A nanobody against a Robertkochia glyoxalase superfamily protein

Our target is a glyoxalase superfamily protein from Robertkochia, possibly just one domain of it: MVLNLKEIHPVLPVKDVKLALNFYTKQLGFELCFMDSENAPGYAGVRKEGAEIHLQWHHSSEWVDGIDRPQLRILCADPDILFRAWRHLVGNEEAGLRDTPWGTREFGVYDPDGNGLIFYRNI

And here is the nanobody we start from: QVQLQESGGGLVQAGGSLKLSCTASGLNFGYVAMGWFRQIARKKREFVASISARGGSTNYLDSVKGRFIISRDDAKNTLYLQMNSLKPEDTAVYYCAALPGPPPSTTEEGYRYWGQGTQVTVSS

Backbone model:
């Protein structure tokens, strides 16, 4: 039997794909998969292990105060290891590593464009 | 860097045809949707036609539907607009544009890369 649904590749809005690529590759250790232009990328993909994320340029008029940005919940084996590597990127105590009332151990990181990455396991 | 260059504009009689071309450089054509926009003098630029990455879906402004045909040749990094049954109201500067990512858009804010435009003049 062949699985029909294989992967989900979320597309996150970003102001500048080159800056976003630097964040995902240099700060979070993702690897570049592809980009539409080496010099002026507008669409690119990054992958770390089983997680692939696409980054898409959105026009500057979209970024108004209070705009709601996507949040990705990323199931992982060990969020504690990731937190130790990335704690300097966690912007506030609410996003820090914790056990939640809904039964997860998790922490969150926000990219420069306000997209949320919540790394979690079930308890 | 990324460049989009339109060609094929000019003067044509009402009822005639023109084919516009747009060549791209510095851009992997397979990752972008493409569109044509036009600007009538002293008016806001308006959407004309769009085509998805790899060509699976097209959209048209209602007033050009059935007269204009958008197409793409990804091997040549070239976008086309076949314009038939031209009317004086089609007179405008026509712009080629590329939207990063597969889904096209009918709004100019979705398009990151733009050409300089080519003039189409339809005389009666």

The site on the target combines strand residues F34, M35, Y43, Q56 and W57 with loop residues D36, S37, N39, A40, P41, G42 and H59. The binder meets it with CDR1 and CDR3, and I number each chain sequentially, without an antibody scheme. Every structure and every change in binding here is computed, not measured. Each mutation I name is in the binder, and each mutant is compared with the parent, the best design so far.

We begin in CDR3 with R112K, and predicted binding improves over the parent. The arginine rests against the target's W57, while the lysine reaches both W57 and G42. Its slimmer tip may fit between them more easily. This becomes the parent.

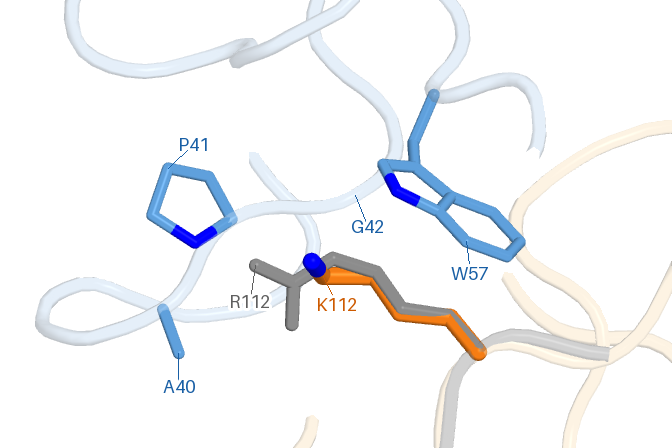
R112K beside the target's A40, P41, G42 and W57, with the old side chain gray, the new one orange and target residues blue. In every panel, a dashed line is a polar contact in that particular model; the discussion ignores those that don't recur across predictions.

For P103D, also in CDR3, predicted affinity is far higher. Neither proline nor aspartate makes steady contact with the target, but the binder's Y113 gains a hydrogen bond to the target's D36. Perhaps replacing a rigid proline lets the loop settle differently. We keep it.

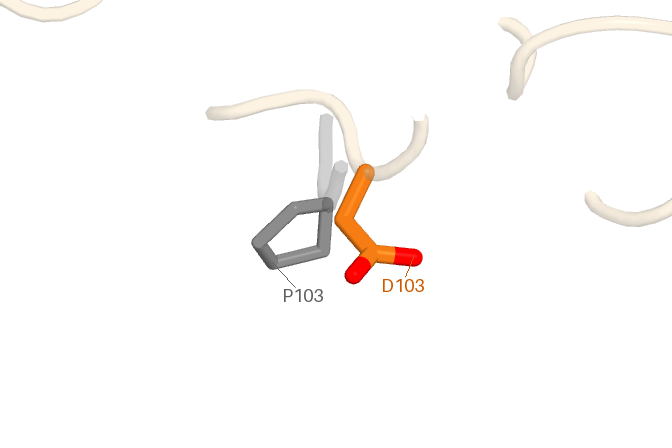
P103D, with no target residue close enough to draw.

Together, N28T, P100A and G101F are predicted to be strongly unfavorable. In the parent, N28 lies against the target's D36, their backbones hydrogen bonded. P100 nestles against the target's G42, Y43 and W57, with a backbone hydrogen bond to Q56, and G101 grazes Y43 and Q56. The mutant has no reliable modelled placement, and we cannot single out a cause. The parent stays.

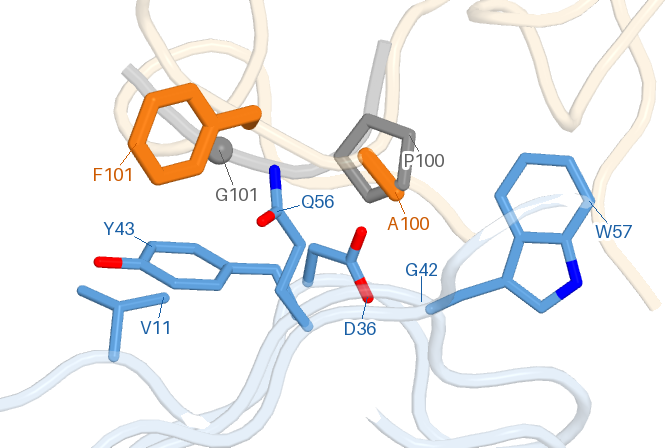
P100A and G101F with the target's V11, D36, G42, Y43, Q56 and W57.

When you put V32N, T106P and G110K into the binder, predicted affinity rises. In CDR1, V32 only brushes the target's D36, whereas the asparagine amide donates a hydrogen bond to it. In CDR3, position 106 has no steady contact either way, and 110 still just skims the target's W57. The new bond is a plausible explanation, though it is not tested alone. All three mutations carry forward.

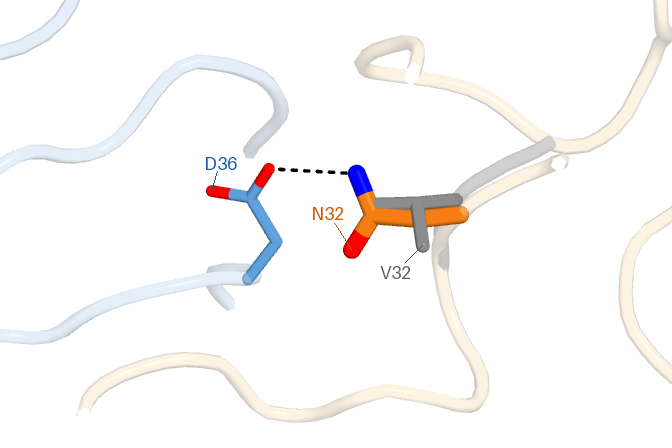
V32N beside the target's D36.

With N32A, K110G and K112R, predicted binding deteriorates sharply. Alanine cannot make the hydrogen bond to the target's D36, and the binder's Y113 loses its bond there too. Arginine again touches W57 without G42, while position 110 remains marginal. The binder's Y31 gains contact with the target's Y43, apparently too little to compensate. We keep the parent.

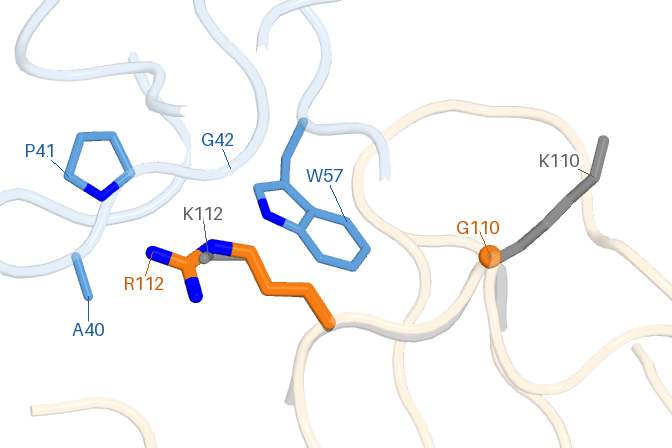
K112R and K110G with the target's A40, P41, G42 and W57.

For L27S, in CDR1, predicted affinity is lower. The parent's leucine leans against the target's D36, while the small serine only grazes D36 and S37. Lost packing is the likely cost, and leucine stays.

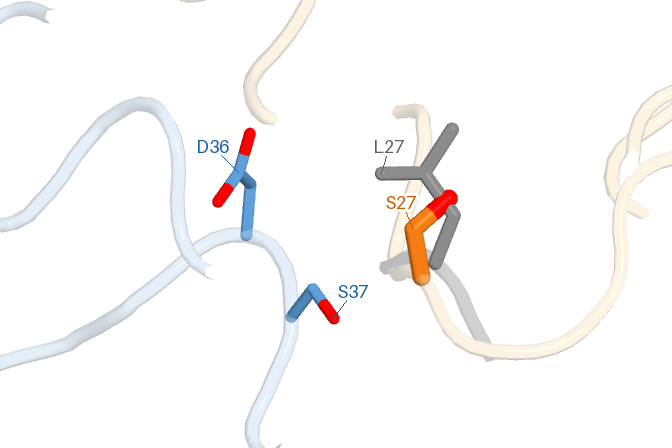
L27S beside the target's D36 and S37.

The combination L27G, Y111F and Y113N is predicted to be unfavorable. Glycine, like serine, gives up the close contact with the target's D36. Y113 hydrogen bonds to D36 and to the backbone of the target's A40 and G42, and the shorter asparagine holds none of these. Position 111 skims W57 with either ring. Both 27 and 113 could contribute, and we leave this mutant behind.

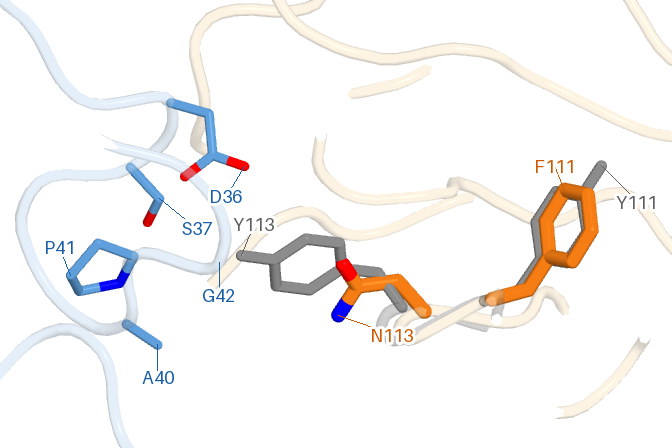
Y113N and Y111F with the target's D36, S37, A40, P41 and G42.

When you put in K112F, predicted affinity holds. Phenylalanine covers the target's G42 and W57 as lysine does, and the binder's Y113 adds some packing against D36. So a positive charge seems unnecessary here. With no clear gain, lysine stays.

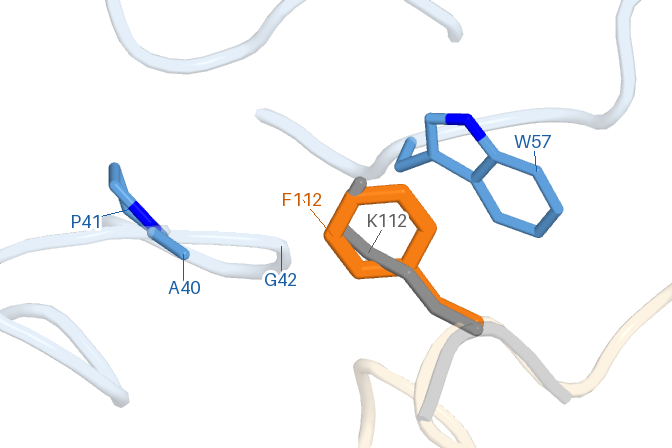
K112F with the target's A40, P41, G42 and W57.

With P100K, predicted binding deteriorates badly, and the mutant cannot be placed with confidence. Proline fits against the target's G42, Y43 and W57 while restraining the backbone that bonds to Q56. A long, flexible, charged side chain probably does neither job well. We keep proline.

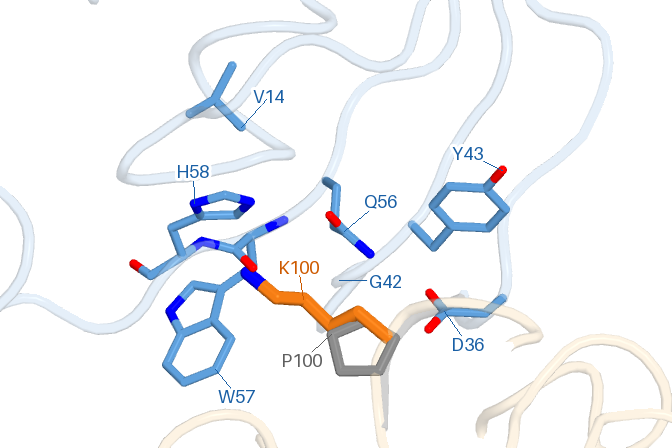
P100K laid onto the parent's pose, with the target's V14, D36, G42, Y43, Q56, W57 and H58.

For Y111L, predicted affinity is far lower. Both residues only brush the target's W57, so direct contact does not explain it. However, the binder's P100 loses its contact with the target's Y43, which suggests that the aromatic ring supports the shape of CDR3. Tyrosine stays.

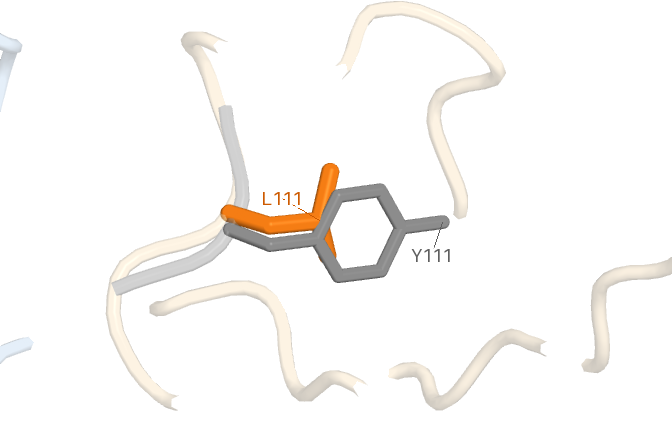
Y111L, with no target residue near enough to show.

Y113K is predicted to be strongly unfavorable. The tyrosine's hydrogen bonds to the target's D36, A40 and G42 disappear, and lysine merely grazes A40. The binder's K112 also shifts, trading contact with G42 for a hydrogen bond to the backbone of the target's P41. A rigid ring probably positions a polar group here better than a flexible chain can. The parent stands.

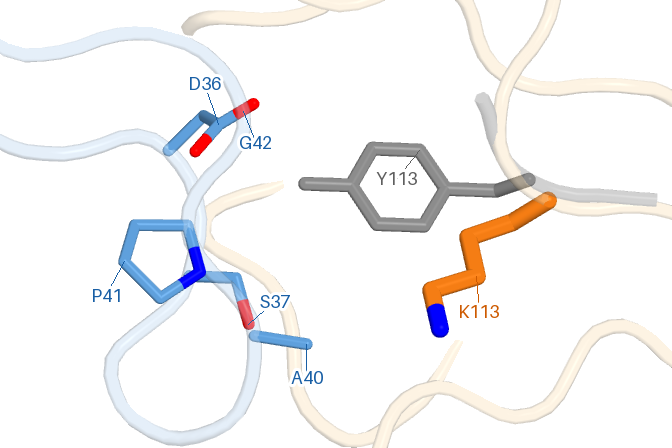
Y113K with the target's D36, S37, A40, P41 and G42.

When you put in P102S, predicted affinity falls steeply. The proline lies against the target's Y43, a familiar pairing of proline with an aromatic ring, while the serine mutant has no dependable pose. Serine may lose both that nonpolar surface and the loop's stiffness. We keep P102.

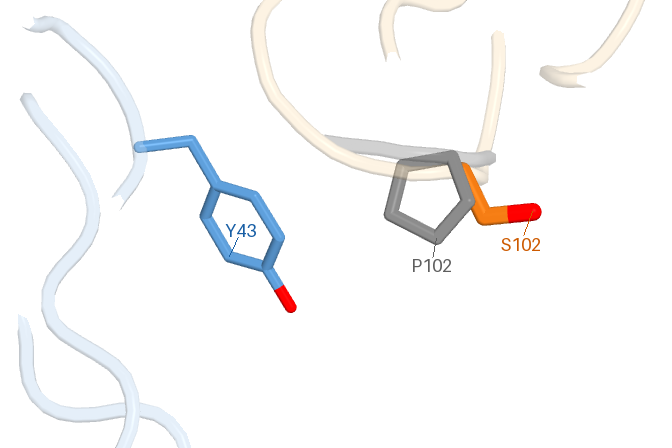
P102S laid onto the parent's pose, beside the target's Y43.

With L27K, predicted binding deteriorates. Where leucine simply rests against the target's D36, lysine forms a salt bridge with it and also contacts S37. But the binder's Y113 loses its hydrogen bond to D36. A new charge pair may not repay the contacts it displaces, and leucine stays.

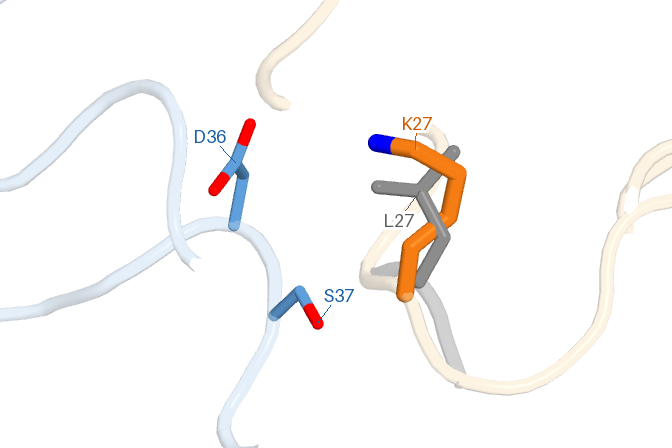
L27K beside the target's D36 and S37.

For P100Y, predicted affinity is far lower. Proline's contacts with the target's G42, Y43, Q56 and W57 give way to an uncertain pose. Since both tyrosine and lysine fare poorly, I infer that this spot suits proline's compact, constrained shape. The parent is unchanged.

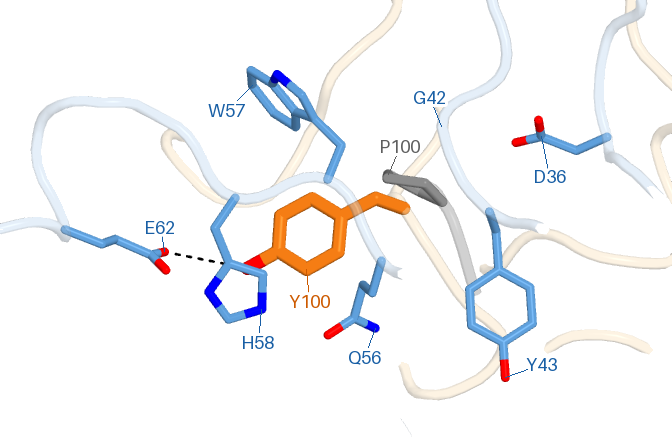
P100Y with the target's D36, G42, Y43, Q56, W57, H58 and E62.

K112M has essentially no predicted effect. Methionine, like lysine and phenylalanine, lies against the target's G42 and W57. That suggests it is lysine's hydrocarbon stretch that matters, and we keep the parent.

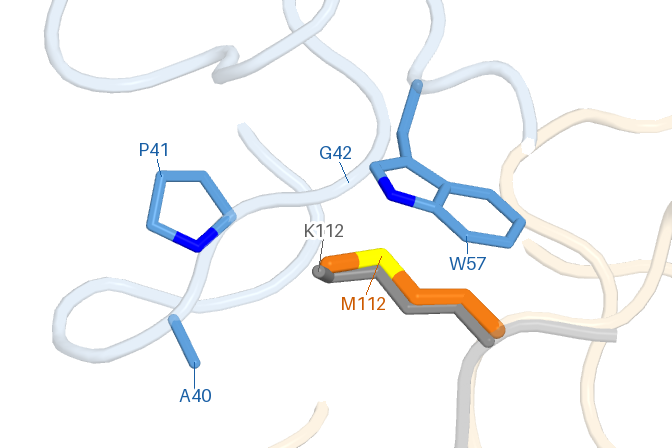
K112M with the target's A40, P41, G42 and W57.

When you put in K110Y, predicted affinity holds. Both side chains only skim the target's W57, so this position seems too peripheral for a ring to add much. Lysine stays.

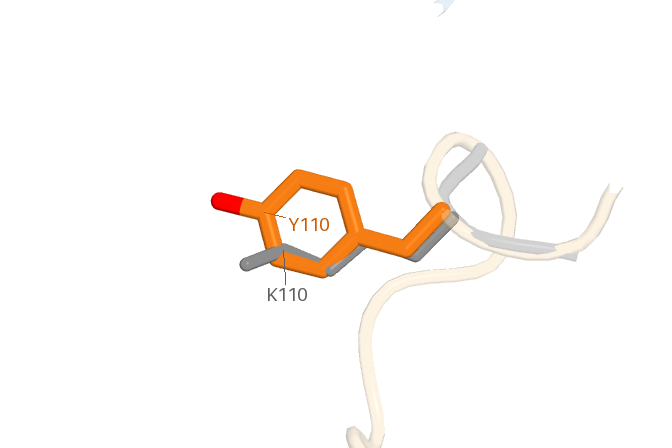
K110Y, with no target residue close enough to draw.

With G26A, in CDR1, predicted binding holds steady. Both residues hydrogen bond to the target's S37 through their backbone, which presumably explains why an extra methyl group matters little. Glycine stays.

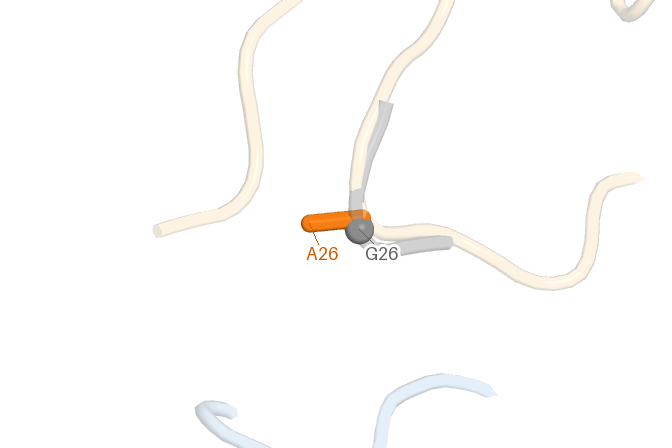
G26A, with no target residue near enough to show.

So the best design carries V32N, P103D, T106P, G110K and R112K. It is predicted to bind far better than the start, with moderate confidence in the modelled interface.

Here is its sequence: QVQLQESGGGLVQAGGSLKLSCTASGLNFGYNAMGWFRQIARKKREFVASISARGGSTNYLDSVKGRFIISRDDAKNTLYLQMNSLKPEDTAVYYCAALPGPDPSPTEEKYKYWGQGTQVTVSS

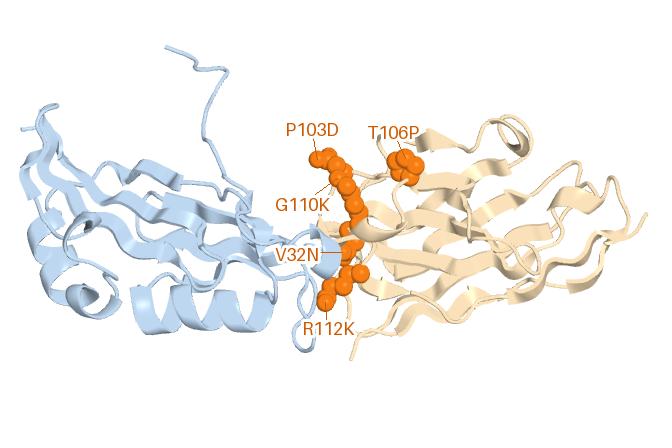
The whole final complex, with the target pale blue, the binder pale orange and side chains that differ from the start as orange spheres.

What, then, does this target want? Around its D36, the predictions favor neutral hydrogen bond donors, the binder's N32 and Y113, with Y113 also reaching the backbone of the target's A40 and G42. They favor leucine at binder position 27 over a small residue or lysine. The binder's G26 and N28 supply backbone hydrogen bonds, while its Y31 meets the target's F34 and D36, and its E109 meets H59, though those last contacts are not probed directly.

On the target's G42, Y43 and W57 patch, the predictions favor prolines at binder positions 100 and 102. Position 112 needs a side chain that covers both G42 and W57, with lysine, methionine and phenylalanine about equal and arginine poorer. Behind the contacts, they favor aspartate over proline at 103 and tyrosine over leucine at 111, while 26 and 110 tolerate the single changes tried. They argue against long or bulky residues at 100, serine at 102, replacing Y113, and adding a salt bridge to D36 at the expense of the contacts already there.